A lysine on a helix of the target, a bacterial DUF5615 domain-containing protein, stood out at this site: aromatic, aliphatic and charged side chains of the starting nanobody all gathered around it. All structures and outcomes here were predicted, not measured, and real binding may differ.

Target sequence: MKFMIDRCAGRRLAAWLRNNGHDVLEAHALGPDPGDEALLERAAAEGRVFITLDKDYGELIFLHRVSHSGLIRLPDLTMSERIALVEKLIKDYRSQMELGCVITIQAGRVRTSSPTDYRHQANDNHK

Starting nanobody: QVQLQESGGGLVQPGGSLRLSCAASGTISSSSVMGWYRQAPGKERELVASIFPSYGPLYAESVEGRFTISRDNVKNTLYLQMNSLKPEDTAMYYCRDDESGSWGQGTQVTVSS

Structure prediction before any mutation:
Amino acid sequence: MKFMIDRCAGRRLAAWLRNNGHDVLEAHALGPDPGDEALLERAAAEGRVFITLDKDYGELIFLHRVSHSGLIRLPDLTMSERIALVEKLIKDYRSQMELGCVITIQAGRVRTSSPTDYRHQANDNHK
Amino acid sequence: QVQLQESGGGLVQPGGSLRLSCAASGTISSSSVMGWYRQAPGKERELVASIFPSYGPLYAESVEGRFTISRDNVKNTLYLQMNSLKPEDTAMYYCRDDESGSWGQGTQVTVSS
């Protein structure tokens, strides 16, 4: 799959994903921080699922209707736990990632938002 | 090398309960993620629940509120309490230790009227 890894999500996760055959773009490697909206728009343009720990990306998608190709918002974890969680999500939620869902972890629960909500919200931004 | 042995499976009616145990024969790191997985005939193995040492339990949506994962580090045993069982919970259940990559051989859970 194709991913973009936010600055806060860690370089070891990016390395693990590459070693497991995924195409990974690290936000860090893009130079000075272009801002959260620009990162999401670039990920959408390249068909990349965006991985972050930052809650503000949910607001960009929901309230500001920024285009995206899927988002995974991780809880605070050790790096080894973060890798283990991402491995499980890729295995069990691959279809939802390919559909561009927003995936979050809340109170020990995986929650997904449908691309129907994303596509509807993106269309409103074009008006 | 870690060897894992599941037990506690069986035949139960819908709405019933079972408690699965996974005994480890080697030392499991207290920092390792451990979990329960299941595989129904003709389907891929799927995550049921994991326990993350620094975060806590994580559950698949399908078992949320019905299953409870726990770990006894003194006894080197992982548990899955399964309540309000449904026919769709019928599967072979496997224990895993992520750090070693070890799997148990599985225990069958069958939920049928």

Numbering runs sequentially along each chain, not by an antibody scheme. The lysine, target K88, met binder Y37, L47, F52 and D98. The binder's CDR2 stretched from target E81 to the strand at R109. Each mutant carried changes to the template, the best binder so far.

## Mutant 1

V33→L + Y59→E was expected to enhance affinity greatly. In CDR1, residue 33 moved from target E81 and A84 to K88. In CDR2, E59 kept the tyrosine's backbone hydrogen bond with target G108, adding one with V110 and a salt bridge to R109. Binder E61 also reached target Y93 and V110. Charge pairing and closer strand pairing may have contributed, though neither change was isolated. This became the template.

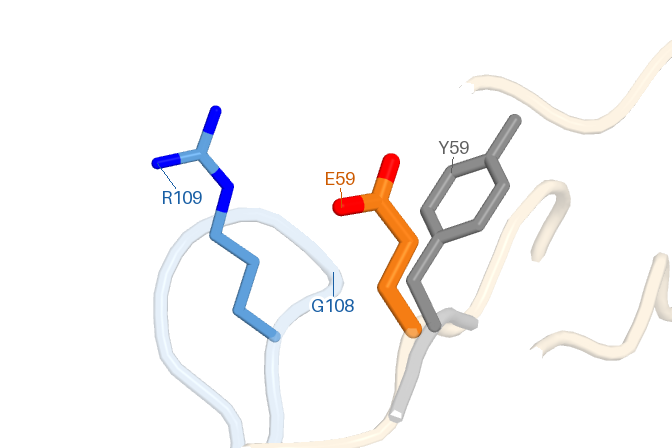
Y59→E beside target G108 and R109, with the old side chain gray, the new one orange and target residues blue. Throughout, dashed lines are the polar contacts of just the one model drawn; a bond that most other predictions lack is treated as absent in the text.

## Mutant 2

The predicted effect of P57→G + E59→Y was strongly negative. CDR2 residue 57 only grazed target G108 in either form, while Y59 gave up the salt bridge to target R109 and the backbone bond with V110. Glycine may also have loosened a loop that proline had restrained.

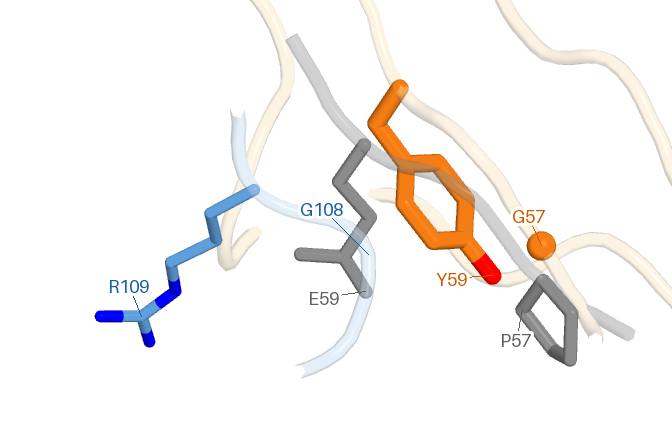
E59→Y and P57→G near target G108 and R109.

## Mutant 3

P53→H + Y55→T + P57→T was predicted to be severely damaging. Binder Y55 had rested among target P75, L77, I105 and G108, whereas the prolines made little contact. The mutant could not be placed reliably, perhaps because threonine was too short for that nonpolar patch or CDR2 lost its shape.

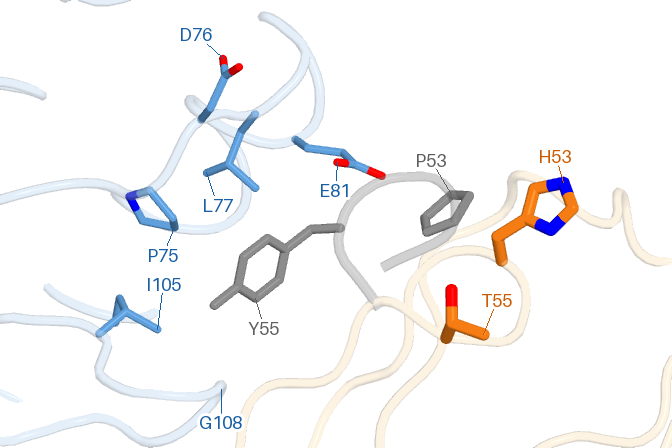
Y55→T and P53→H overlaid on the template pose, near target P75, L77, E81 and I105.

## Mutant 4

L33→D + S50→T + L58→Y was computed to be highly unfavorable. In the template, L33 lay against target K88, S50 skimmed it, and L58 sat on target L85, I105 and V110. No dependable pose emerged; tyrosine may have been too bulky for that hydrophobic seat.

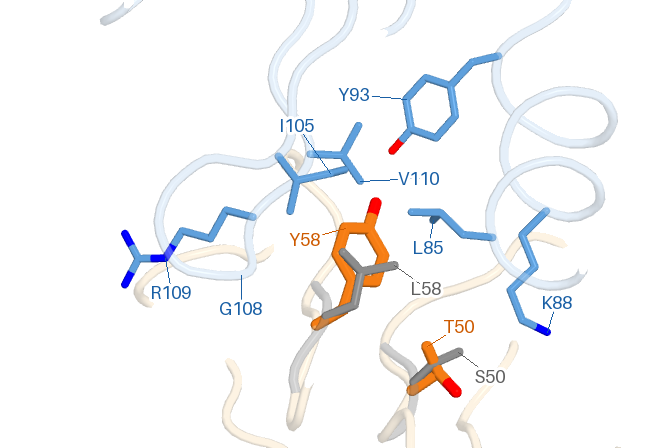
L58→Y and S50→T on the template pose, with target L85, K88, I105 and V110.

## Mutant 5

L33→M + F52→L was expected to reduce affinity. M33 retained target K88 and added A84. In CDR2, F52 had spanned target E81, L85 and K88, but leucine reached only L77 and E81. The ring's broad face plausibly covered the helix better, although methionine may share the blame.

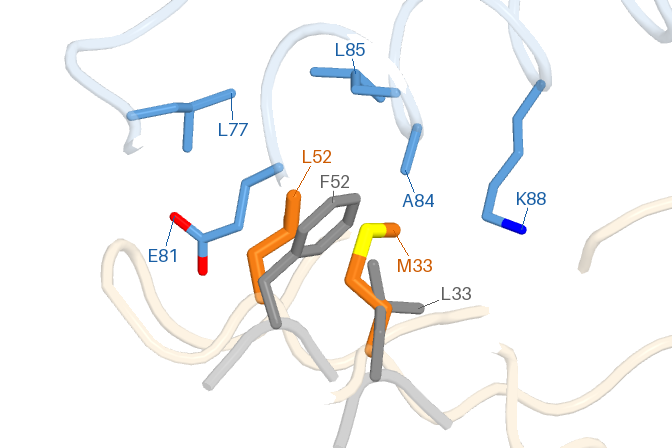
F52→L and L33→M against target L77, E81, A84, L85 and K88.

## Mutant 6

P53→R + Y55→R + L58→T was expected to hurt badly. Binder Y55 and L58 had covered the nonpolar surface around target I105, and their replacements yielded no trustworthy complex. Charged arginine and small, polar threonine were probably poor partners for that surface.

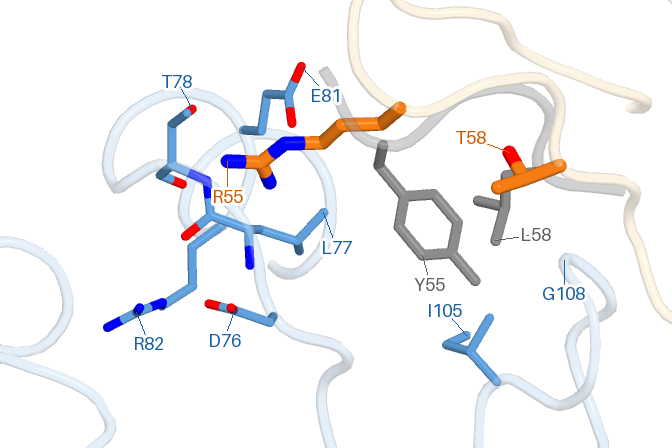
Y55→R and L58→T superimposed on the template pose, near target L77, E81 and I105.

## Mutant 7

For Y55→F + E59→Y, the predicted effect was sharply negative. F55 preserved the ring's packing but lost the backbone hydrogen bond to target E81. Y59 kept its backbone pairing without the salt bridge to target R109, and binder E61 withdrew from target Y93, V110 and R111. Either change could have been responsible.

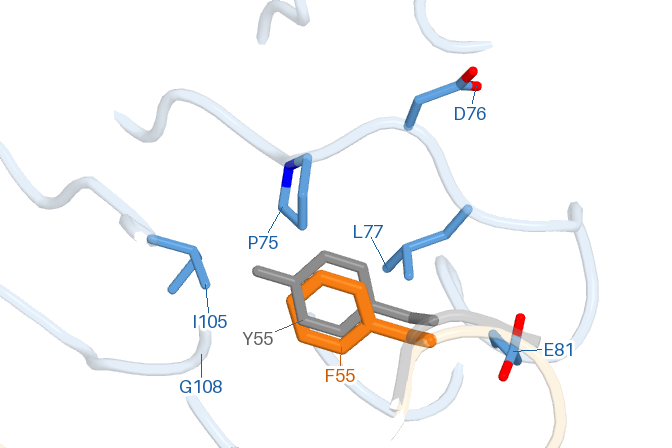
Y55→F among target P75, L77, E81, I105 and G108.

## Mutant 8

L33→F + Y55→F + L58→A was predicted to be very damaging. The binder's placement became uncertain, leaving its new contacts unknown. Alanine would be unlikely to fill the space that leucine had occupied against target L85, I105 and V110, though the phenylalanines may also have mattered.

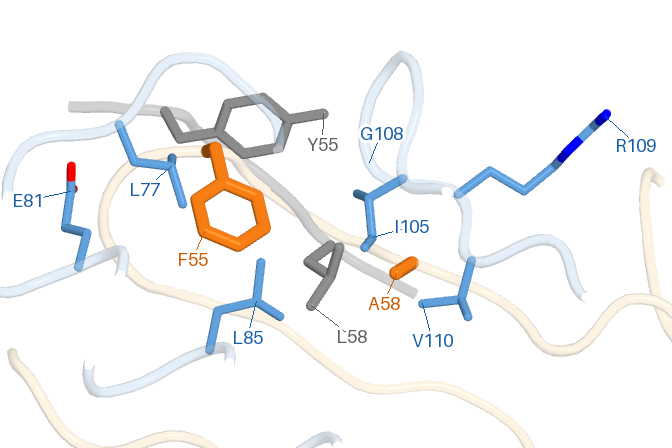
Y55→F and L58→A with target L77, L85, I105 and V110.

## Mutant 9

L33→P + S54→E + Y55→F was expected to reduce affinity substantially. The pose shifted: P33 left target K88, and F55 moved from its patch to target L85. Binder S54 had made a backbone hydrogen bond to target E81, but E54 found no stable partner, possibly because the acids repelled each other.

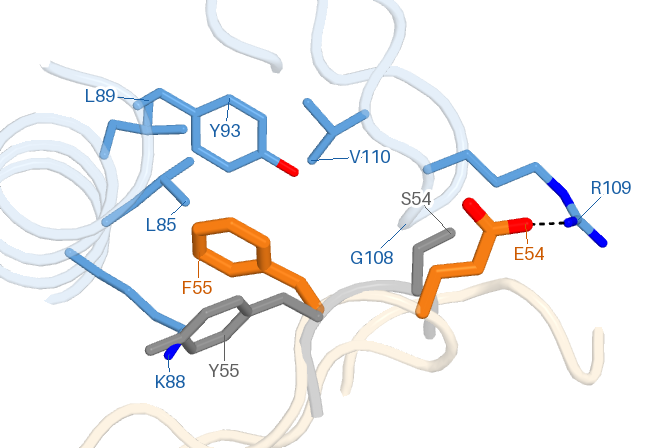
Y55→F and S54→E near target L85, K88 and Y93, with the old binder laid onto the new pose.

## Mutant 10

S32→R + Y55→F was computed to be strongly unfavorable. CDR1 residue 32 had no lasting contact before or after. F55 stayed on target P75, L77 and I105 but lost G108 and the backbone bond to E81. That suggested a role for the tyrosine hydroxyl in seating the loop, without excluding an indirect effect of arginine.

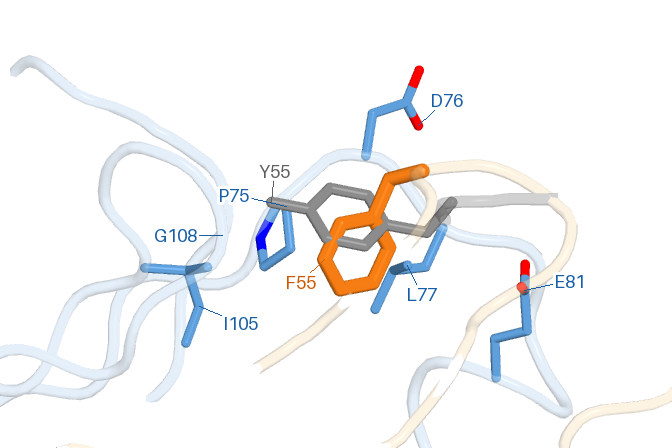
Y55→F beside target P75, L77, E81, I105 and G108.

## Mutant 11

P57→G + L58→I + E59→Y was predicted to be advantageous. I58 held target L85 and I105 while releasing V110, and G57 still only brushed target G108. Y59 lost the salt bridge but kept backbone bonds with target G108 and V110.

Only L58→I separated this design from mutant 2, so isoleucine made the difference in this background. Its β-branched side chain favors extended backbones and may have steadied the strand pairing next to a flexible glycine. All three changes entered the new template.

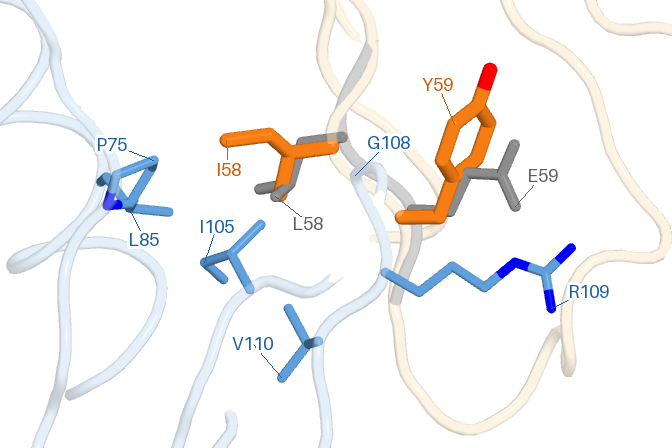
L58→I and E59→Y along target L85, I105, G108, R109 and V110.

## Mutant 12

P53→H + Y59→L + D98→Y was expected to hurt considerably. D98, in the binder's CDR3, had formed a salt bridge with target K88 that neutral tyrosine could not replace. No reliable pose remained, so this loss could not be separated from the effects of the CDR2 changes.

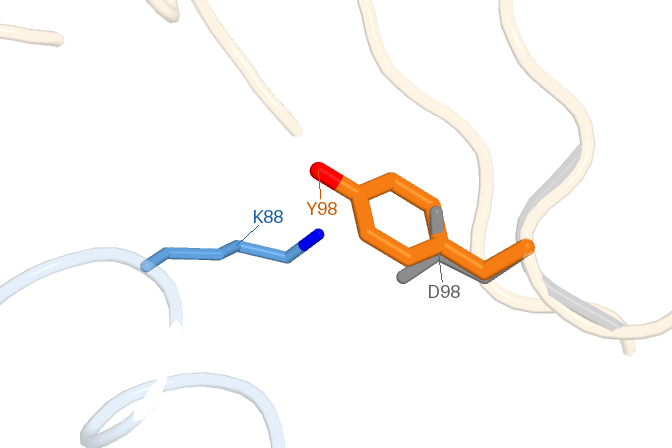
D98→Y placed on the template pose beside target K88.

## Mutant 13

The predicted effect of Y55→F + G57→P was large and negative. Y55 had donated a hydrogen bond to the backbone of target G108. Phenylalanine, lacking the hydroxyl, lost that bond while lying against target P75, L77 and I105. Residue 57 stayed at the margin of the interface, although proline could have altered the loop's geometry.

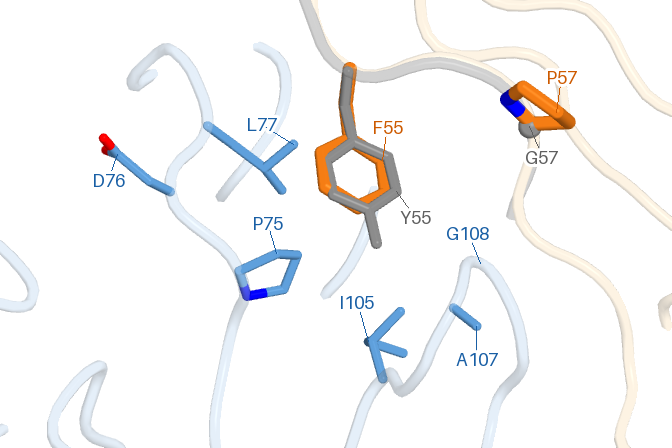
Y55→F and G57→P near target P75, L77, I105 and G108.

## Mutant 14

G57→N + Y59→I + D98→F was computed to be very unfavorable. The template had paired Y59 with the target backbone at G108 and V110, and D98 with target K88. The mutant had no convincing placement, and as in mutant 12, removing the lysine's acidic partner was one possible cause.

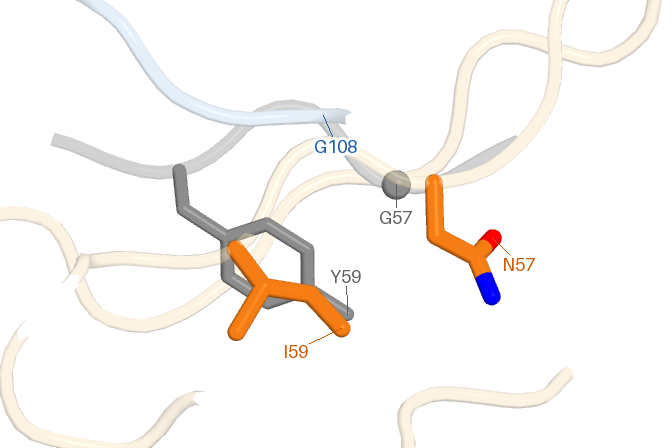
Y59→I and G57→N mapped onto the template pose at target G108.

## Mutant 15

Y55→I + G57→T was expected to reduce affinity steeply. Isoleucine was still hydrophobic but lacked both the ring that had covered target P75 and L77 and the hydroxyl that had reached G108. With the pose unresolved, this explanation remained tentative.

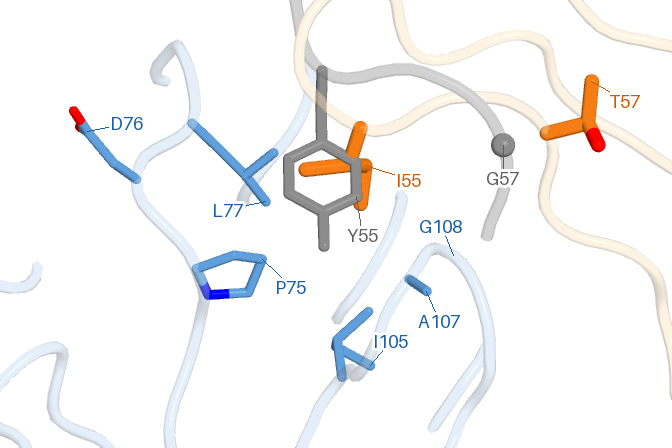
Y55→I and G57→T overlaid on the template pose, near target P75, L77 and G108.

## Mutant 16

S54→K + I58→H was predicted to be highly damaging. S54 had hydrogen-bonded to target E81, and I58 had rested on target L85 and I105. Although lysine offered a complementary charge, no credible complex formed. It may have been too long, or histidine too polar for its hydrophobic surroundings.

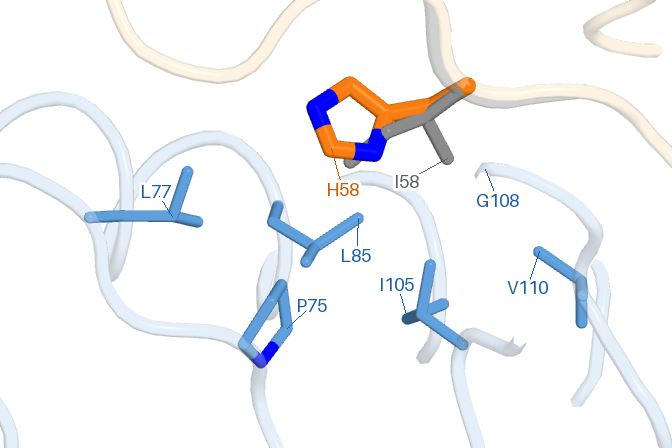
I58→H on the template pose among target L85, I105 and V110.

## Mutant 17

S50→P + Y55→N was expected to hurt severely. S50 had hardly reached target K88, but proline could have distorted the strand leading into the CDR2 loop. Asparagine probably could not match tyrosine's reach across target P75, L77 and G108. The pose was too uncertain to confirm either idea.

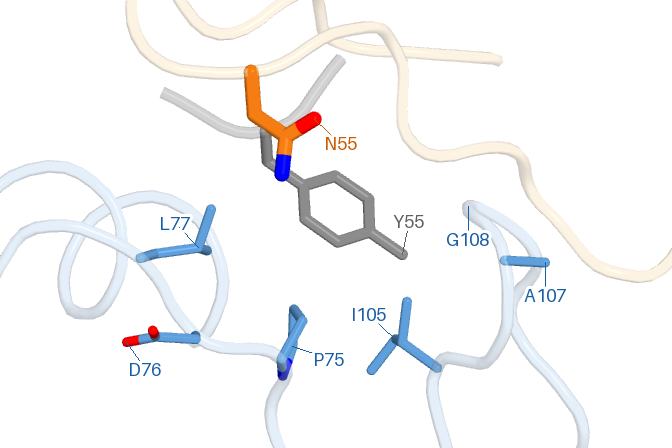
Y55→N superimposed on the template pose, beside target P75, L77 and G108.

## The final design

Mutant 11 was the best overall, with a confidently modelled interface, and was computed to be far more favorable than the start. Its net changes were V33→L + P57→G + L58→I, since position 59 had returned to tyrosine.

Final nanobody: QVQLQESGGGLVQPGGSLRLSCAASGTISSSSLMGWYRQAPGKERELVASIFPSYGGIYAESVEGRFTISRDNVKNTLYLQMNSLKPEDTAMYYCRDDESGSWGQGTQVTVSS

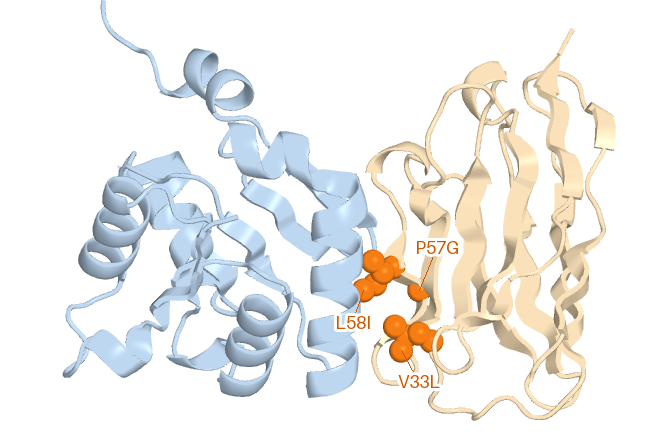
The final complex, with the target pale blue, the binder pale orange and side chains that differ from the start as orange spheres.

## What the target wanted

The predictions favored a CDR2 that covered nonpolar surface and made hydrogen bonds around its edge. That meant tyrosine at 55, with its ring on target P75 and L77 and its hydroxyl at G108; an aromatic F52 across the target helix; and a small, polar S54 at target E81. Position 58 suited a branched aliphatic residue against target L85 and I105, preferably isoleucine when flanked by G57 and Y59.

Binder residue 59 paired through its backbone with target G108 and V110, as either glutamate or tyrosine depending on its neighbors, and framework E61 extended the interface to target Y93, R111 and T112. Around target K88, the favored designs kept binder Y37, L47 and the acidic D98.

The predictions argued against replacing Y55, even with phenylalanine, shrinking F52, charging position 54, putting small, polar or aromatic residues at 58, or exchanging D98 for an aromatic residue. Each of these warnings came from combined changes, so the individual costs remained inferred.